# Minibinder design review: phosphoglycolate phosphatase

The target is phosphoglycolate phosphatase.

Target sequence: MTDQKTGIVVFDIDGTLTDSIPQHQFAFENALRSFNFPALRTDWVNYLHHTDSAIFVQAWAEAKFTSLSDLAELETRYIRELDQQLAKKPFAEIAGAASFIHWLNEQGWKVVYATGSLRYGAEKKLAALDIDLRDAILVTASEYLTREDLLINAIKQATEKYSLAAGQKIISIGDGVWDLKTAENLDVAFIGIGVGAKAKLLTDLGATVFADFNELRKQGEHLIH

Starting binder: NFREILRNLEEAVQEFERRAGSPEEKELIEELVEAFDEVVPLYEAGENGGGDMSDEEFDRRLLKVFELIFYLEQRRRARRRR

All structures and binding outcomes here are computed predictions, not assay results.

## 1. I5V

The I5V substitution, in binder helix 1, has a neutral predicted influence on binding relative to the starting design, which remains the reference. Isoleucine lies against target loop residues K64, F65 and T66, while the shorter valine reaches only T66. The extra reach appears dispensable.

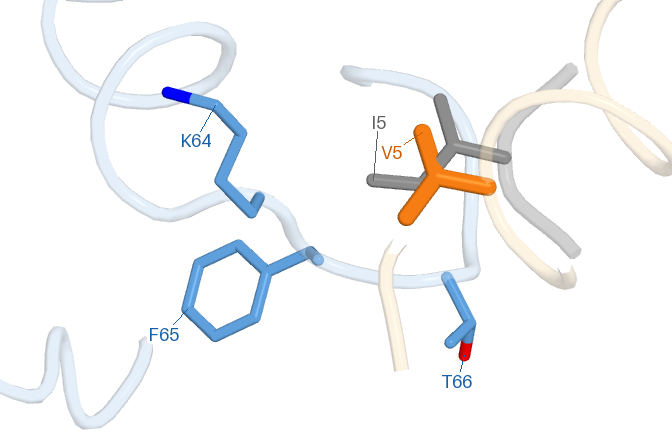
I5V beside target K64, F65 and T66, with the old side chain in gray, the new one in orange and target residues in blue. Throughout, dashed lines are the polar contacts of just the one model drawn; the discussion ignores those that don't recur across predictions.

## 2. Y71N

Following Y71N in binder helix 3, the target is predicted to be bound about as well as by the reference. Tyrosine rests on target Y144 and L145 and hydrogen-bonds to D149 and the L145 backbone. Asparagine only grazes L145. The contacts do not explain why this loss costs so little. Y71 stays.

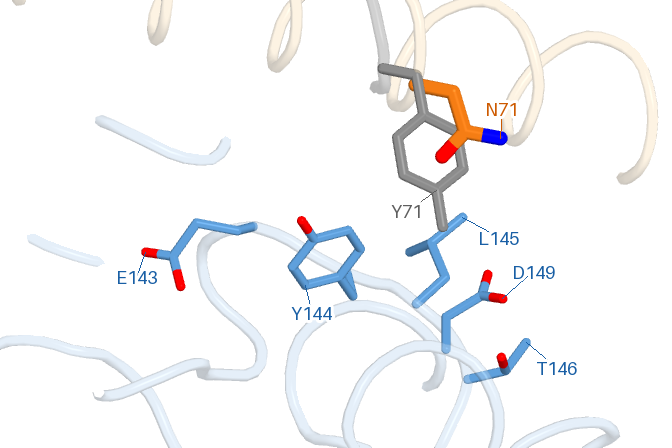
Y71N with target Y144, L145 and D149.

## 3. F2M and F66V

With the reference as the baseline, F2M and F66V together lower predicted affinity. In binder helix 1, methionine keeps the contact F2 makes with target K64. In helix 3, F66 covers target W60, A61 and L68, whereas valine meets only V57; binder L62 also leaves target K64. Valine may be too short for this hydrophobic patch, although its effect is not isolated. Neither substitution is kept.

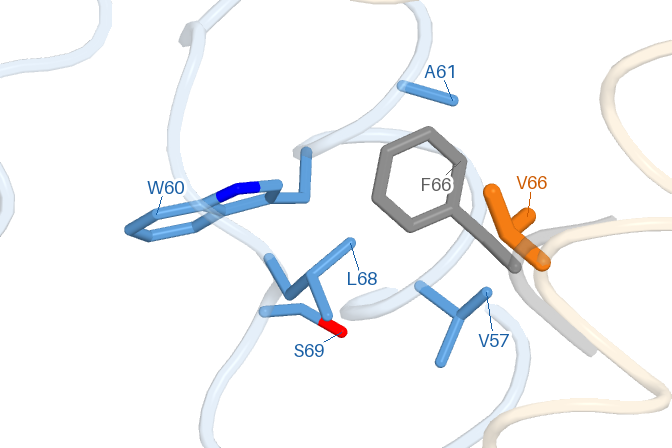
F66V with target V57, W60, A61 and L68.

## 4. E67G

For E67G, in binder helix 3, the predicted call is worse. Glutamate packs against target L145, probably through its methylene groups, while glycine hardly reaches L145 or V57. Lost packing and glycine's poor helix propensity are both plausible causes. E67 stays.

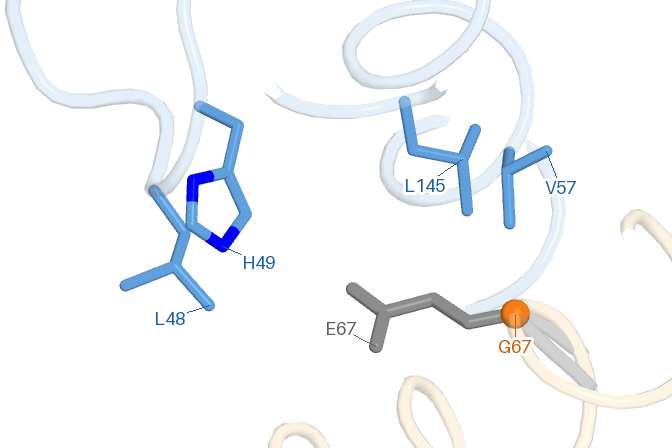
E67G with target V57 and L145.

## 5. L63Q

L63Q, on the binding face of helix 3, has a neutral predicted influence on binding. Leucine contacts target V57 and Q58; glutamine keeps only Q58. Binder L62 shifts from target K64 to A61, while binder D59 picks up target E62 and binder F70 picks up target S142. These gains may offset the loss. The reference is unchanged.

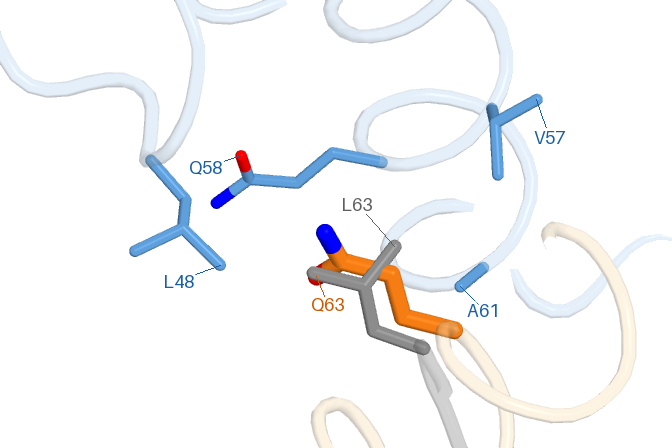
L63Q with target V57 and Q58.

## 6. E4L and R77Y

Following E4L and R77Y, the target is predicted to be bound far worse than by the reference. Binder position 4, in helix 1, contacts target T66 either way. In helix 3, R77 forms a salt bridge with target E75, which neutral tyrosine trades for packing on A72. Binder R81 also approaches the like-charged target R119, and binder Y71 loses target Y144. Poorer charge pairing is a likely cause, though E4L may contribute. Both are dropped.

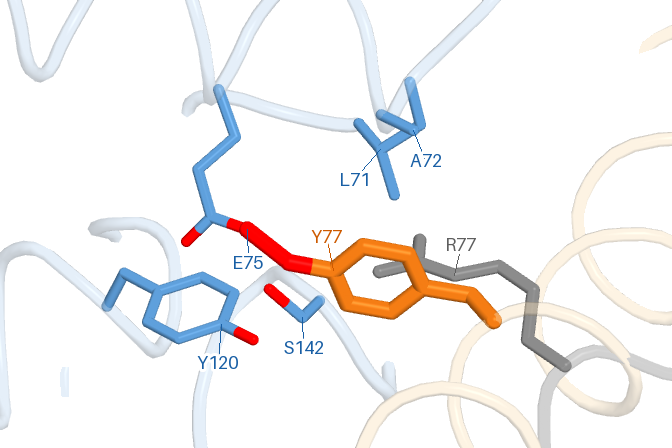
R77Y with target A72 and E75.

## 7. D59T

Against the reference, D59T in binder helix 3 raises predicted affinity. Aspartate forms a salt bridge with target K64. Threonine hydrogen-bonds to that lysine and also nestles against target A61 and E62. Binder L62 moves from target K64 to A61, and binder F70 gains target S142. Threonine probably suits this spot because it combines a polar group with a methyl for packing, and puts no negative charge beside target E62. This variant becomes the reference.

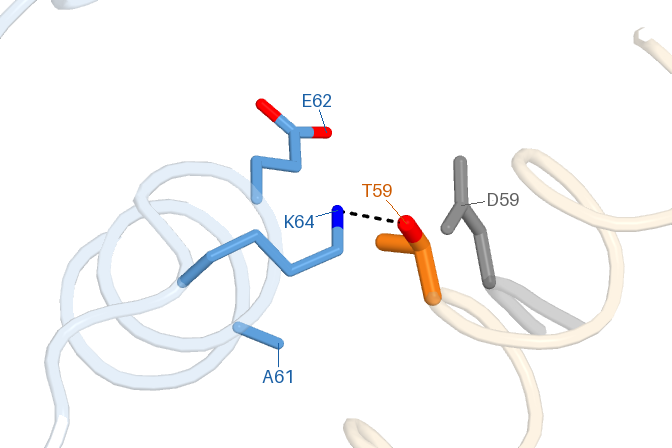
D59T with target A61, E62 and K64.

## 8. L62F

For L62F, in binder helix 3, the predicted call is worse. Both side chains contact target A61, but with phenylalanine present, binder T59 loses A61 and binder F70 loses target S142. The ring may be bulky enough to alter how the helix sits. L62 stays.

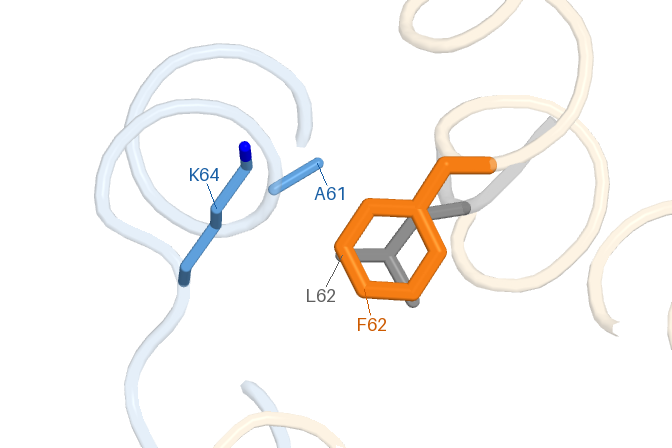
L62F with target A61 and K64.

## 9. F36Y and G46A

F36Y and G46A, both in binder helix 2, together have a neutral predicted influence on binding. Neither position contacts the target consistently before or after, so the added hydroxyl and methyl have no evident partner there. Neither is carried forward.

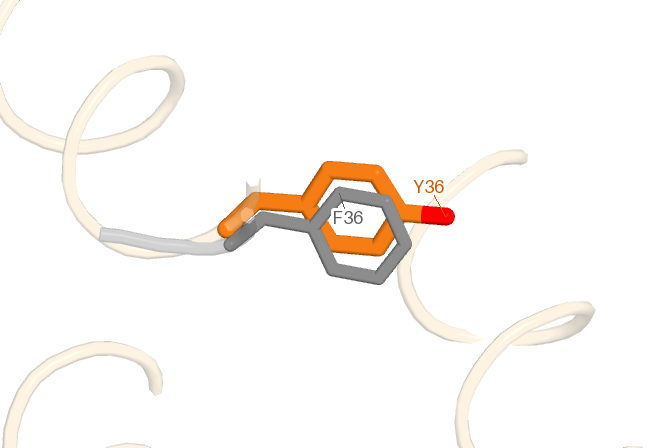
F36Y, with no target residue near enough to draw.

## 10. D55E and L63Y

Following D55E and L63Y in binder helix 3, the target is predicted to be bound worse than by the reference. Either acid at position 55 only brushes target K64. Tyrosine keeps leucine's contacts with target V57 and Q58 and adds L48, so the contacts do not explain the decline. Since glutamine is tolerated at 63, the ring may fit poorly, but D55E could also be responsible. Both are dropped.

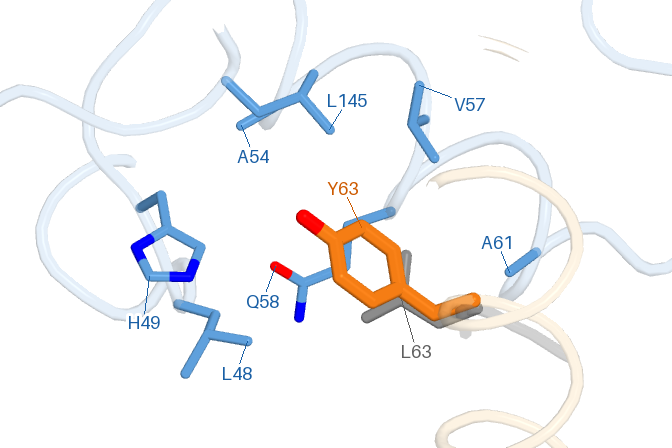
L63Y with target L48, V57 and Q58.

## 11. F58Q and F70Y

Relative to the reference, F58Q and F70Y in binder helix 3 greatly lower predicted affinity. Binder F58 lies against target K64, which glutamine scarcely reaches. Binder F70 sits among target S53, L71 and residues S142 through L145. Tyrosine adds hydrogen bonds to the backbone of target A141 and S142 but loses E143 and Y144. Binder L62 also returns from target A61 to K64. Accommodating the hydroxyl may displace the ring, or losing F58 may be the larger cost. Neither is kept.

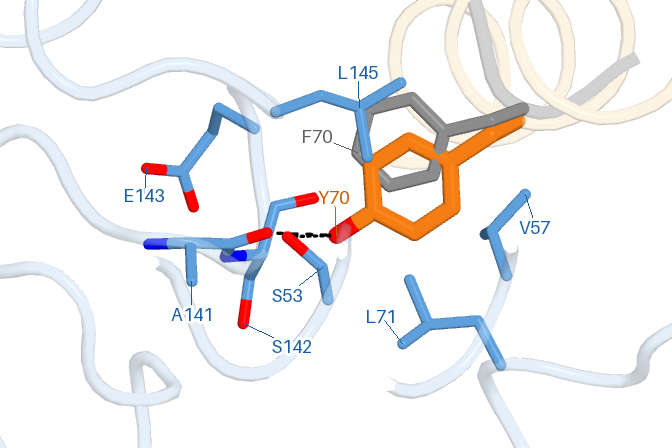
F70Y with target S53, L71, A141, S142, E143 and L145.

## 12. N1S and L9N

For N1S with L9N, the predicted call is worse. The binder's first residue only skims target T66 in either form. In helix 1, L9 makes a hydrophobic contact with target L68 that polar asparagine largely gives up, and binder L62 loses target A61. L9N is the likelier cause, though it is not tested alone. The reference stands.

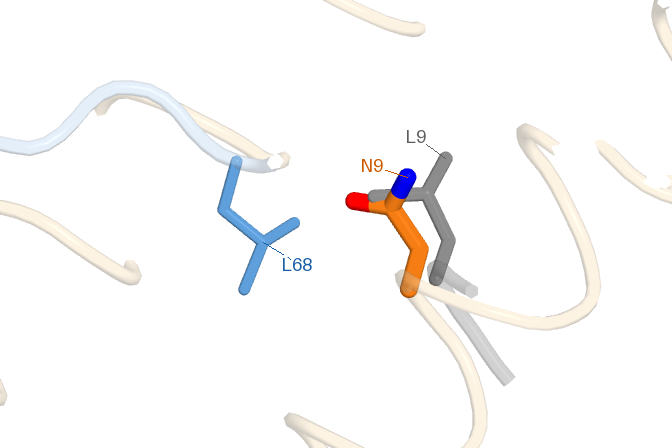
L9N with target L68.

## 13. I5T and D55W

I5T and D55W, in binder helices 1 and 3, together strongly disfavor binding in the prediction. Threonine retains only target T66, and tryptophan loses aspartate's marginal contact with target K64. Binder T59 loses both its packing on target A61 and its hydrogen bond to K64, and binder F70 loses target S142. Valine at 5 sheds the same contacts as threonine without penalty, so threonine's polarity or a disturbance from tryptophan is a likelier cause than shorter reach. Both are dropped.

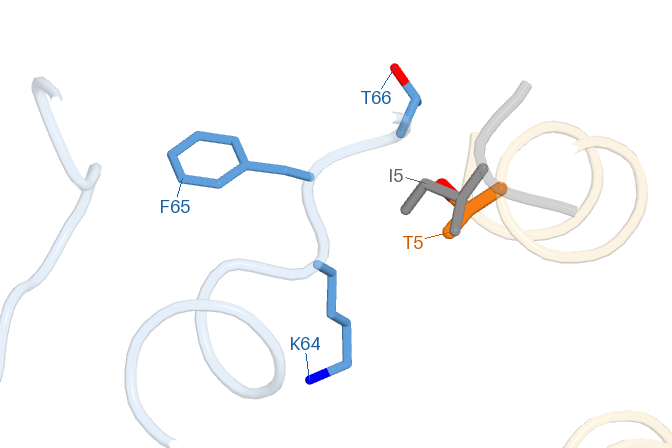
I5T with target K64, F65 and T66.

## 14. D37E and F66L

Following D37E and F66L, the target is predicted to be bound better than by the reference. Binder position 37, in helix 2, has no stable target contact either way. In helix 3, leucine keeps phenylalanine's contacts with target W60 and A61 and exchanges L68 for V57, while binder L63 gains target A61. Leucine seems long enough to cover what valine misses, yet compact enough to let the helix settle. D37E may still contribute, and both enter the new reference.

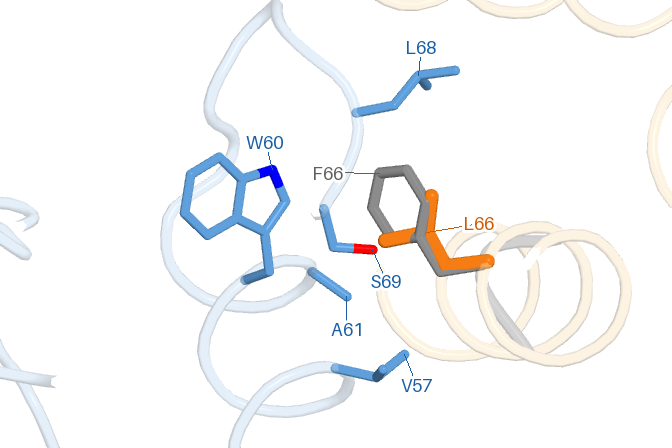
F66L with target V57, W60, A61 and L68.

## 15. R81A

With the reference as the baseline, R81A leaves predicted affinity about level. At this end of binder helix 3, neither arginine nor alanine holds a contact with the target, so removing the charge appears to matter little. R81 stays.

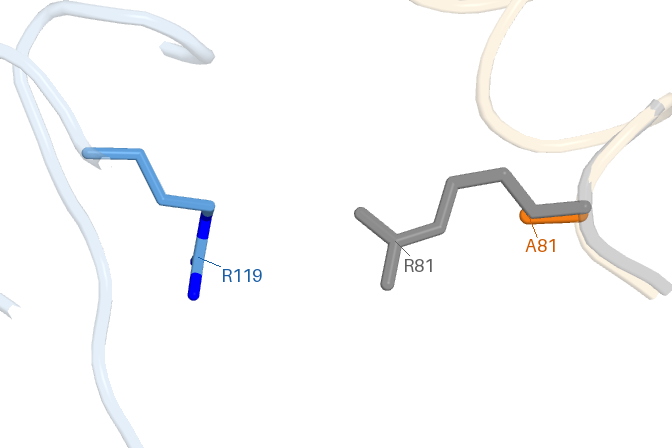
R81A with target R119.

## 16. N1G and R3E

For N1G with R3E, the predicted call is no difference. Binder residue 1 remains at the fringe of target T66, and the charge reversal at position 3, in helix 1, involves no lasting target contact. The reference is unchanged.

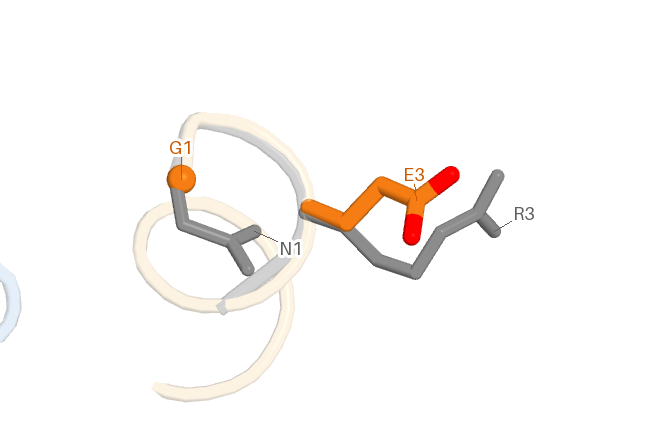
N1G and R3E, with no target residue close enough to show.

## 17. L42H and R61K

L42H in binder helix 2 and R61K in helix 3 together have a neutral predicted influence on binding. Neither position engages the target reliably in either form, which probably explains the tolerance. Neither substitution is kept.

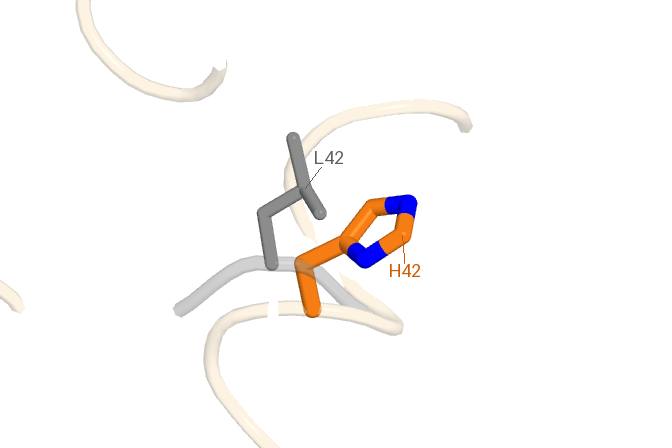
L42H, with no target residue within drawing range.

## Final design and what the target favors

The best design is variant 14, carrying D37E, D59T and F66L. It is predicted to bind better than the starting design, and its interface is modelled with confidence.

Final binder: NFREILRNLEEAVQEFERRAGSPEEKELIEELVEAFEEVVPLYEAGENGGGDMSDEEFTRRLLKVLELIFYLEQRRRARRRR

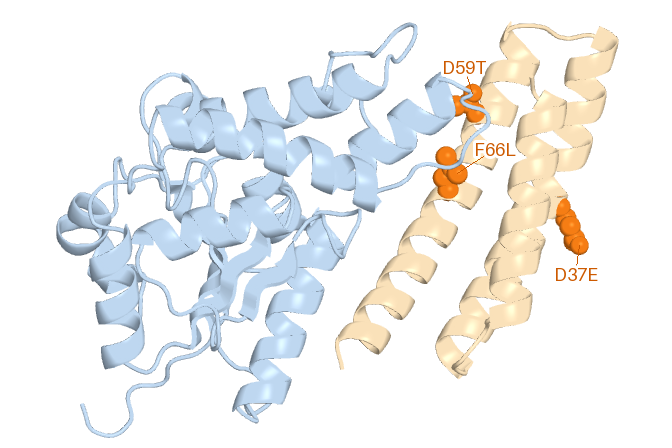
The final complex, with the target in pale blue, the binder in pale orange and side chains that differ from the start as orange spheres.

Binder helix 3 carries most of the interface. Against the target helix bearing V57, W60 and A61, the predictions favor medium-sized aliphatic side chains: leucine at binder positions 62, 63 and 66, with glutamine tolerated at 63. At 59 they favor threonine, which both packs and hydrogen-bonds to target K64. Further along, they support keeping binder E67 against target L145, binder F70 against the target's E143–L145 loop, and a positive charge at 77 facing target E75. Binder F58 beside target K64 also looks worth keeping, whereas Y71 is replaceable by asparagine despite its hydrogen bonds.

Binder helix 1 lines the target's K64–L68 loop, with N8 hydrogen-bonded to the backbone of target T66. Here the predictions favor nonpolar residues: isoleucine or valine at 5 and leucine at 9. The substitutions tried in helix 2 alone, or at the termini without a partner at the interface, have little predicted effect.

The clearest things to avoid are phenylalanine at binder position 62 and glycine at 67. Evidence from paired substitutions also counts, less firmly, against tyrosine at 63, 70 or 77, valine at 66, tryptophan at 55, and polar residues at 5, 9 or 58. Added contacts or hydrogen bonds alone do not ensure better predicted binding.